# Lecture Notes: Reshaping an Antibody Interface on a Bacterial Topoisomerase Domain

One lysine gives this site its character. It sits in a strand among mostly hydrophobic and aromatic neighbors, so a binder can pack against its long carbon chain, pair with its positive charge, or bond to its backbone. The target is a DNA topoisomerase domain protein from Bacilli, and the binder is an antibody Fv, a heavy-chain and a light-chain variable domain.

Target sequence: MNLNNREETITLLKELNEKGYQYVVRDEDMPYLCCFSLKPKKYLDINGWGYIDPDAPKAMMAYAIKNTDITEISWSNRSATSITDFLVGA

Starting design: VH: EVKLVESGGDLVKPGGSLKLSCAASGFTFGLLGMSWVRQTPDKRLEWVATINHNGSEKYYPDSVKGRFTISRDNAKNTLYLQMSSLKSEDTAMYYCARYLNPARPEFAYWGQGTTVTVSS VL: DIELTQSPSSLTVTAGEKVTMSCKSSQSLYSSLNNADLLTWYQQKPGQPPKLLIYWADFRNSGVPDRFTGSGSGRDFTLTISSVQAEDLAVYYCQNPNLDQITFGAGTKLELK

A model of the two together, with the target as the first chain:
């Protein structure tokens, strides 16, 4: 098993997508991706992404996957990446 | 700066009740899961309760289940612990702790604690 | 429940020495869905709350000096301080961070001569 294997992470993203996670992001300089069930945005006061509407009923606890080699998902992105869209391009 | 300030610790008799508060500032409170962790006189750390960001999920160890209730008021940036049926083994320093970020449940920020003493 | 056993219970060393301490879990802490070993280390200096040092067995939290290194996998984990400094006087706790059975080790106390 490879901790930073791109293919392994894509498999994990498919699994999380089936569990209801729809968006994937990366906080600045972090060795992990974060998955959200509803659309997140950046918050400067936590130096990271969080739900736009955290009180929404389907706002599940976000989930992290250790990964450093999917570099196109980064803090420089203006908006969260759709997991479904990412997987189609994979 | 993230700041967590616990209050409400007191001396109570066995069987008594007490409500702890944790005032949070320096971050958007409703984004993060929160926990209570206590440190007993022998310096052991014990997890007491966890609540997710919107209060829809709560978790407790068996030692306090049914006696303690965690809650939060996101409009007031405050975390609570309602304790009832207190026992001598509940004597501890009670800390309020915040998750590292929405996806990471590690306790990255802690308050200074509030002391609960249960004694006859 | 997952039990964490820390050893030794205390250490006395001279500043500049390398220190190694152990945390052993009764069950594997590897999570295939996180792609990580879920083991956390905290430092608690006298009179202070705990401070997060390391998460996922080997990732230093922001601001933690490079002399602190976490290692290990599965059930066996190690915290190493490569060159102990005076400010490292503390108790070090390992933690299983799983939401419904969060547990801590009993701690390893580091003392300096």

Residues are numbered sequentially along each chain. The lysine is target Lys66, which shares its strand with Tyr63, Ala64 and Ile65. Tyr32, Cys34 and Phe36 lie in another strand, Glu15 in a helix, and Asp45, Ile46, Pro54 and Met61 in loops. In the starting model the light chain covered Lys66 and Glu15, while the heavy chain reached Tyr32 and the loops.

The structures and the outcomes below all come from computation; nothing here has been measured in a laboratory. Each step was compared with the template, the best design so far.

## Step 1: heavy-chain L32T with light-chain L33D

This step joined two edits, heavy-chain L32T in CDR-H1 and light-chain L33D in CDR-L1. Predicted affinity was far lower, and the template stayed as it was. Heavy-chain Leu32 had only grazed target Ile46, but light-chain Leu33 had packed on Glu15, Leu16 and Tyr63. Neither new side chain could be placed reliably. Aspartate near Glu15 would put two negative charges close together, a possible cause, though the pair cannot be separated here.

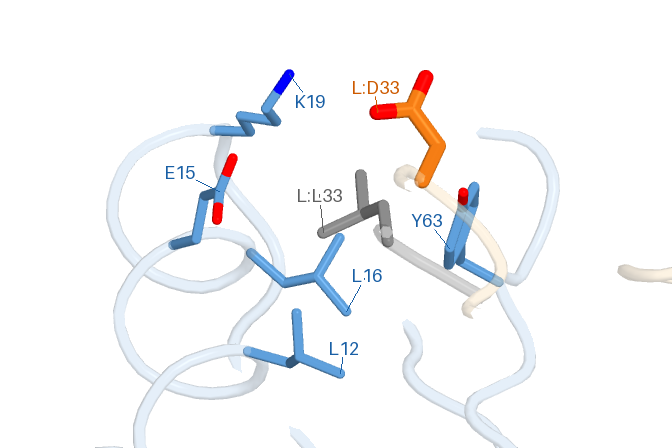
Close-up of light-chain L33D laid onto the earlier design's pose, with the old side chain gray, the new one orange, and target Leu12, Glu15, Leu16, Lys19 and Tyr63 blue. Here and below, any dashes link polar atoms that lie close in one sampled model; the text goes by what most predictions agree on, which may be fewer bonds.

## Step 2: heavy-chain P102L

The edit was P102L, in CDR-H3. It ranked lower, so Pro102 stayed in the template. The proline had packed on target Phe36 and Ile46; leucine kept Phe36, lost Ile46, and added Tyr51 and Ala62. On the light chain, Asp58 formed a salt bridge with Lys66, while Leu33 let go of Glu15 and Phe59 of Lys66. With gains and losses so mixed, the contacts do not clearly explain the result.

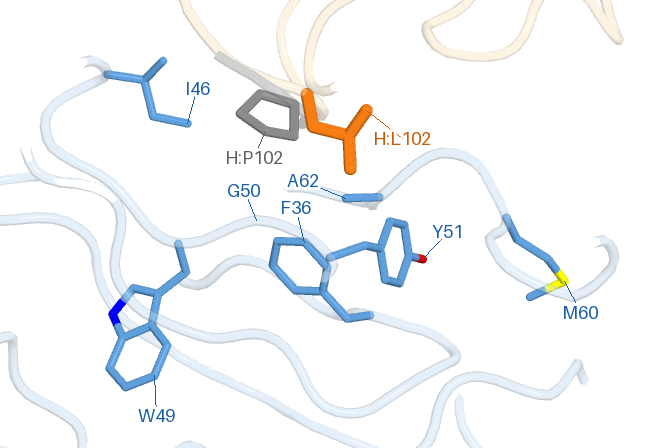
Close-up of heavy-chain P102L with target Phe36, Ile46, Trp49, Gly50, Tyr51, Met60 and Ala62.

## Step 3: heavy-chain F27I

Here heavy-chain F27I changed an aromatic residue of CDR-H1 to an aliphatic one. The calculation disfavored it strongly, and the template was kept. Phe27 had made only glancing contact with target Asp45 and Ile46, and isoleucine still brushed Asp45. So small a difference does not account for so large a drop.

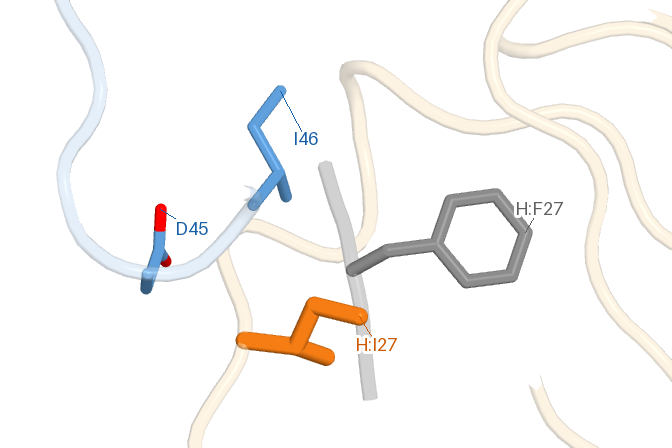
Close-up of heavy-chain F27I with target Asp45 and Ile46.

## Step 4: heavy-chain G30L with L100Y

Two heavy-chain edits came together, G30L in CDR-H1 and L100Y in CDR-H3. The modelled interaction was about as strong as before, and neither edit was carried forward. Leu30 packed on target Pro54, which Gly30 had only grazed. Tyr100 packed on Met30 and Asn47, where Leu100 had lightly met Tyr32. Meanwhile heavy-chain Ala103 lost Tyr63 and Ala64, so the new contacts may simply have offset the lost ones.

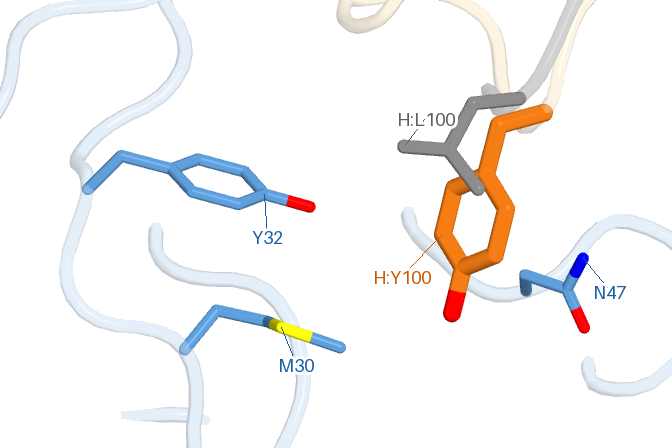
Close-up of heavy-chain L100Y with target Met30, Tyr32 and Asn47.

## Step 5: heavy-chain L32D

Heavy-chain L32D was tried alone. It was computed to be highly unfavorable, and Leu32 remained. The leucine had touched target Ile46 only lightly, and the model gave no dependable position for the aspartate. A charged side chain is a poor match for a hydrophobic isoleucine, which may be part of the reason.

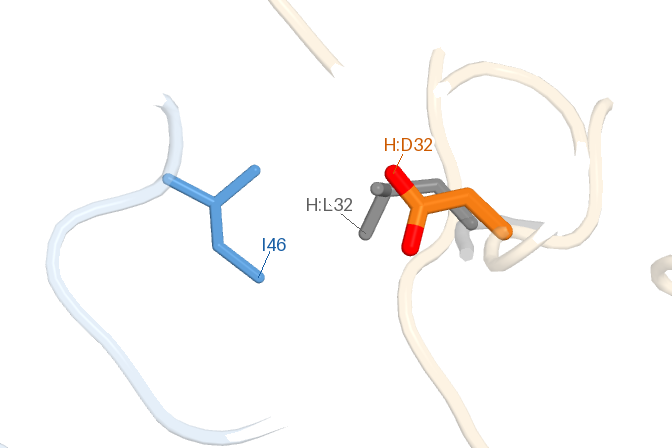
Close-up of heavy-chain L32D laid onto the earlier design's pose, with target Ile46.

## Step 6: heavy-chain N101F with light-chain F59W

This step paired heavy-chain N101F in CDR-H3 with light-chain F59W in CDR-L2. The pair ranked far lower, leaving the template unchanged. Asn101 had hydrogen-bonded to target Tyr32; Phe101 could only pack on it. Trp59 kept Pro31 but lost Lys66, even as light-chain Asp58 gained a salt bridge with that lysine. Heavy-chain Pro102 lost Phe36 and Ile46, and Ala103 exchanged Cys34 for Met61. The lost hydrogen bond may have contributed, but the two edits were never tested apart.

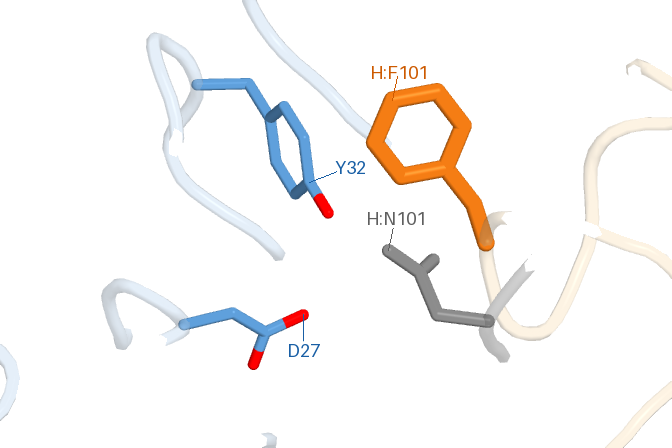
Close-up of heavy-chain N101F with target Asp27 and Tyr32.

## Step 7: heavy-chain R98G

The edit was R98G, at the start of CDR-H3. Predicted affinity fell a long way, and Arg98 was retained. Arg98 had only skimmed target Ile46, and Gly98 had no lasting contact, yet the whole pose shifted. Heavy-chain Leu31 left Pro54, Asn101 lost its hydrogen bond to Tyr32, and Pro102 lost Phe36. New packing on Asp45, Ile52 and Tyr63 did not compensate. Glycine has no side chain, so the loop may have lost support.

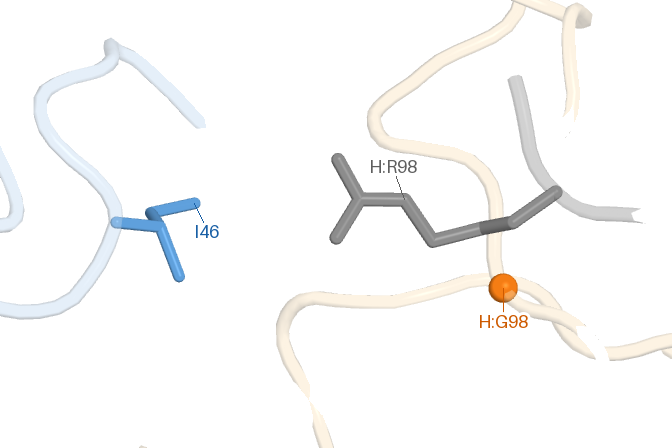
Close-up of heavy-chain R98G with target Ile46.

## Step 8: light-chain N34F

Light-chain N34F replaced a polar residue of CDR-L1 with a large aromatic one. The modelled interaction became far weaker, and Asn34 stayed. Asn34 had packed on and hydrogen-bonded to target Tyr63, used its side chain to bond to the backbone of Ala64, and shared a backbone-to-backbone hydrogen bond with Lys66. Phe34 kept only the packing on Tyr63. Its side chain cannot hydrogen-bond as an amide does, which probably mattered. Leu33 beside it also lost Glu15 and Leu16, and heavy-chain Leu31 lost Pro54.

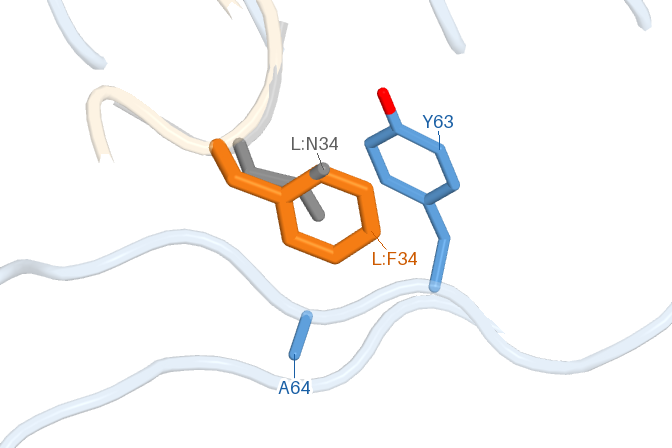
Close-up of light-chain N34F with target Tyr63 and Ala64.

## Step 9: light-chain F59I

The edit was F59I, in CDR-L2 of the light chain. It ranked higher and became part of the template. Ile59 kept the packing on target Pro31 but gave up Lys66, and light-chain Asp58 now formed a salt bridge with that lysine. Pairing opposite charges may have helped, but the same salt bridge had appeared in steps 2 and 6 without a gain, so it cannot be the whole story.

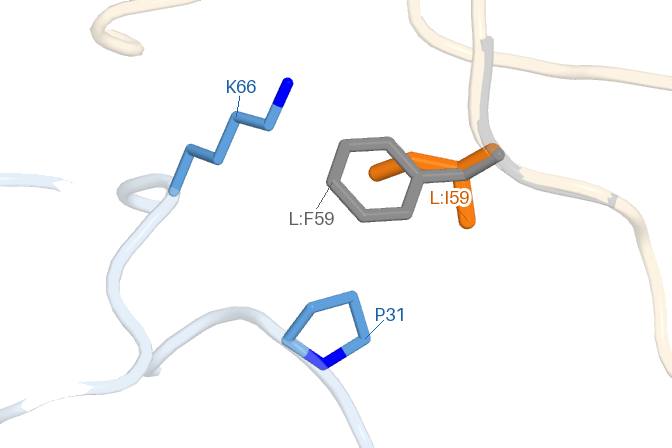
Close-up of light-chain F59I with target Pro31 and Lys66.

## Step 10: heavy-chain E57I

Heavy-chain E57I swapped a charged residue of CDR-H2 for a hydrophobic one. Predicted affinity was essentially unchanged, and the edit was not kept. Neither side chain made steady contact with the target, which fits the flat result.

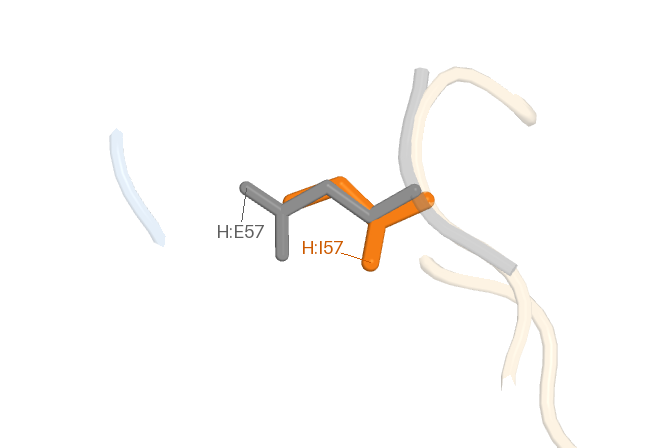
Close-up of heavy-chain E57I, where no target residue is close enough to be drawn.

## Step 11: heavy-chain H53F with light-chain S32R

Heavy-chain H53F in CDR-H2 was combined with light-chain S32R in CDR-L1. The pair was favored by the calculation, and both edits joined F59I in the template. His53 had packed on target Pro54 and Ala59, with a side-chain hydrogen bond to the backbone of Pro54. Phe53 gave up that bond but packed on Tyr51, Pro54, Ala59 and Met60. Ser32 had merely grazed Leu12, whereas Arg32 formed a salt bridge with Glu15. Wider hydrophobic packing and the new charge pair are both plausible causes, and their shares are unknown.

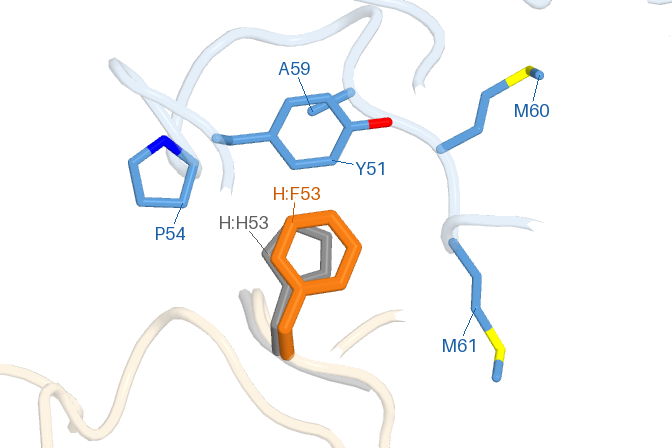
Close-up of heavy-chain H53F with target Tyr51, Pro54, Ala59, Met60 and Met61.

## Step 12: heavy-chain R104V

In CDR-H3, heavy-chain R104V replaced a long charged side chain with a compact hydrophobic one. The modelled interaction got stronger, and Val104 entered the template. Both residues packed on target Tyr32, but with valine in place light-chain Tyr55 also hydrogen-bonded to Tyr32. The smaller side chain may have left more room for that bond.

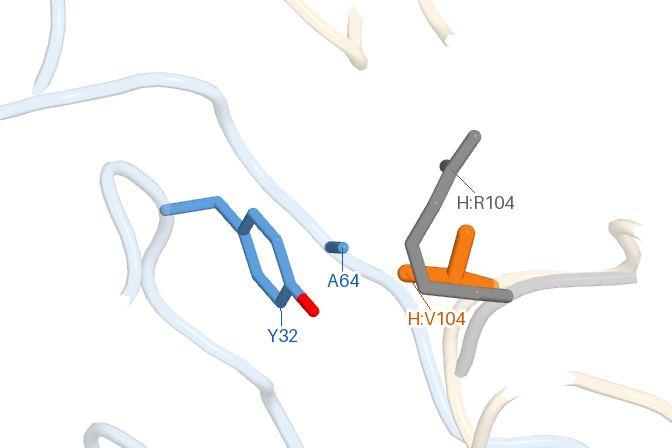
Close-up of heavy-chain R104V with target Tyr32 and Ala64.

## Step 13: heavy-chain F53G with light-chain Y55S

This step removed two aromatic rings, through heavy-chain F53G and light-chain Y55S. The combination ranked lower and was dropped. Gly53 lost all the packing of Phe53 on target Tyr51, Pro54, Ala59 and Met60. Ser55 lost both the hydrogen bond and the packing of Tyr55 on Tyr32. Heavy-chain Thr28 and Leu31 picked up Ile52, and Leu31 also Ile46, while Phe27 left Asp45 and Leu31 left Pro54. Lost aromatic surface is a likely factor, but not one that can be assigned to either edit.

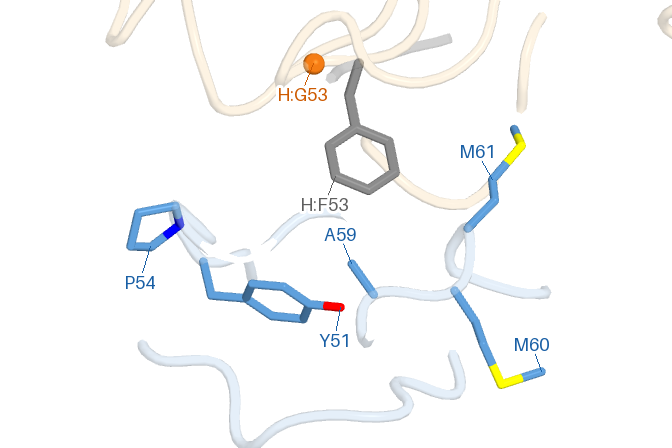
Close-up of heavy-chain F53G with target Tyr51, Pro54, Ala59, Met60 and Met61.

## Step 14: light-chain N34L

Light-chain N34L returned to position 34, this time with an aliphatic residue. It was computed to be strongly unfavorable, and the template held. Leu34 packed on target Ala64, but the hydrogen bonds to Tyr63, Ala64 and Lys66 were gone. As with phenylalanine, a nonpolar side chain could not replace the amide's bonds. On the heavy chain, Phe27 lost Asp45, and Leu31 and Phe53 lost Pro54; new packing on Ile46, Ile52 and Met61 did not make up for it.

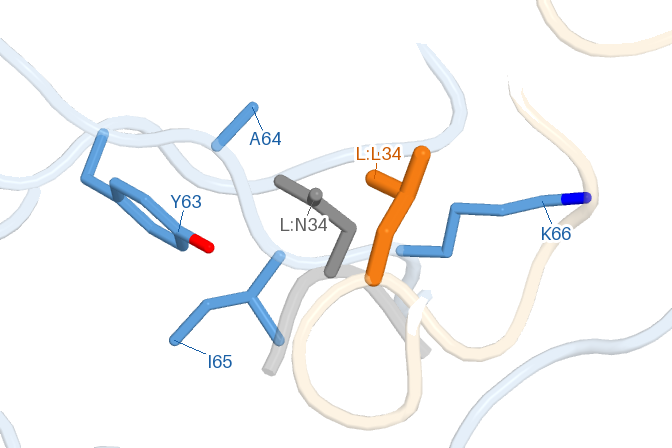
Close-up of light-chain N34L with target Tyr63, Ala64, Ile65 and Lys66.

## Step 15: light-chain W56A

The edit was W56A, in CDR-L2 of the light chain. Predicted affinity was lower, so Trp56 was kept. The tryptophan had packed across target Tyr32, Ala64, Ile65 and Lys66, while alanine barely reached Lys66. The loss of a broad aromatic surface is a reasonable explanation. Heavy-chain Asn101 gained a hydrogen bond to Asp27 and Leu31 gained Ile46 and Ile52, but Phe27, Thr28 and Leu31 lost Asp45, Tyr43 and Pro54 respectively.

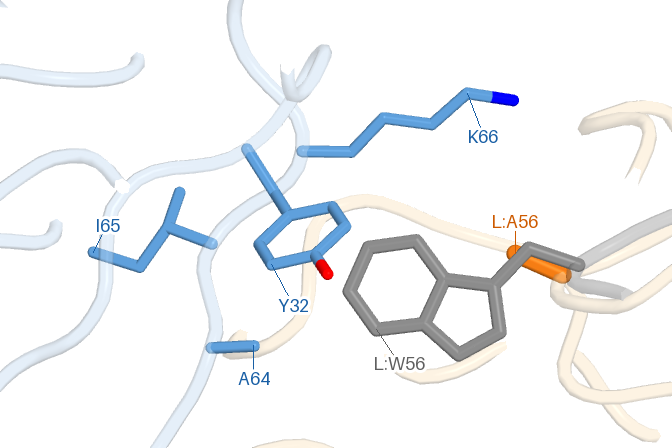
Close-up of light-chain W56A with target Tyr32, Ala64, Ile65 and Lys66.

## Step 16: heavy-chain F27W with light-chain A36V

Heavy-chain F27W was joined to light-chain A36V in CDR-L1. The calculation disfavored the pair, and neither edit was adopted. Trp27 packed on target Ile46 instead of Asp45, and Val36 still packed on Lys66, as Ala36 had. Heavy-chain Leu31 exchanged Pro54 for Ile46 and Ile52, and Phe53 lost Pro54 and Ala59. The bulkier side chains may have disturbed this packing, though which one did so is unclear.

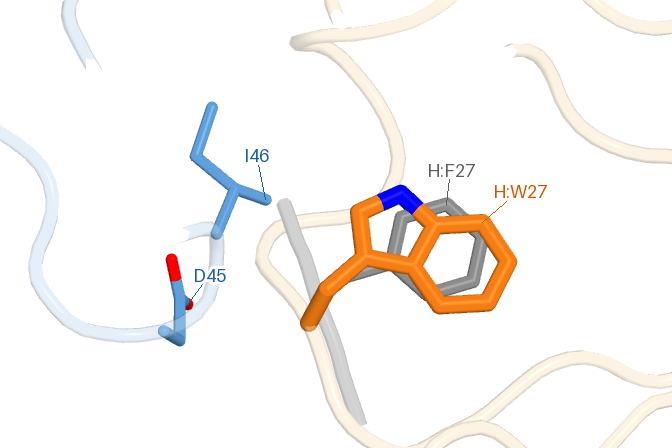
Close-up of heavy-chain F27W with target Asp45 and Ile46.

## The best design

The best design was the template from step 12, carrying light-chain F59I and S32R and heavy-chain H53F and R104V. It ranked far higher than the starting design, and its interface was modelled with confidence.

Final design: VH: EVKLVESGGDLVKPGGSLKLSCAASGFTFGLLGMSWVRQTPDKRLEWVATINFNGSEKYYPDSVKGRFTISRDNAKNTLYLQMSSLKSEDTAMYYCARYLNPAVPEFAYWGQGTTVTVSS VL: DIELTQSPSSLTVTAGEKVTMSCKSSQSLYSRLNNADLLTWYQQKPGQPPKLLIYWADIRNSGVPDRFTGSGSGRDFTLTISSVQAEDLAVYYCQNPNLDQITFGAGTKLELK

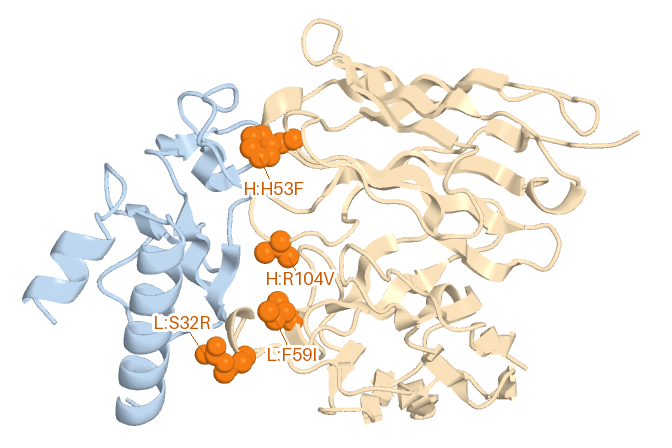
The whole final complex, with the target pale blue, the binder pale orange, and the side chains that differ from the start shown as orange spheres.

## What this target wants from a binder

The predictions most clearly favored asparagine at light-chain 34, where its hydrogen bonds served target Tyr63, Ala64 and Lys66; both nonpolar replacements were strongly disfavored. Around Lys66, they favored a broad aromatic at light-chain 56 and isoleucine over phenylalanine at 59, with Asp58 free to pair with the lysine's charge.

Near Tyr32, a compact hydrophobic residue at heavy-chain 104 was favored over arginine. For the loop around Pro54 and Ala59, a large aromatic at heavy-chain 53 looked suitable, and arginine at light-chain 32 suited Glu15, but these two arrived together, so their separate value is uncertain.

Proline at heavy-chain 102 was preferred to leucine. Phe27, Leu32 and Arg98 on the heavy chain also seemed worth keeping, although their direct contacts were slight and explain little. Heavy-chain 57, out of reach of the target, tolerated change.

The predictions advised against losing the amide at light-chain 34, putting aspartate at heavy-chain 32, or trimming the tryptophan at light-chain 56. An acidic residue at light-chain 33, near Glu15, also looks risky, but it was tried only alongside another edit.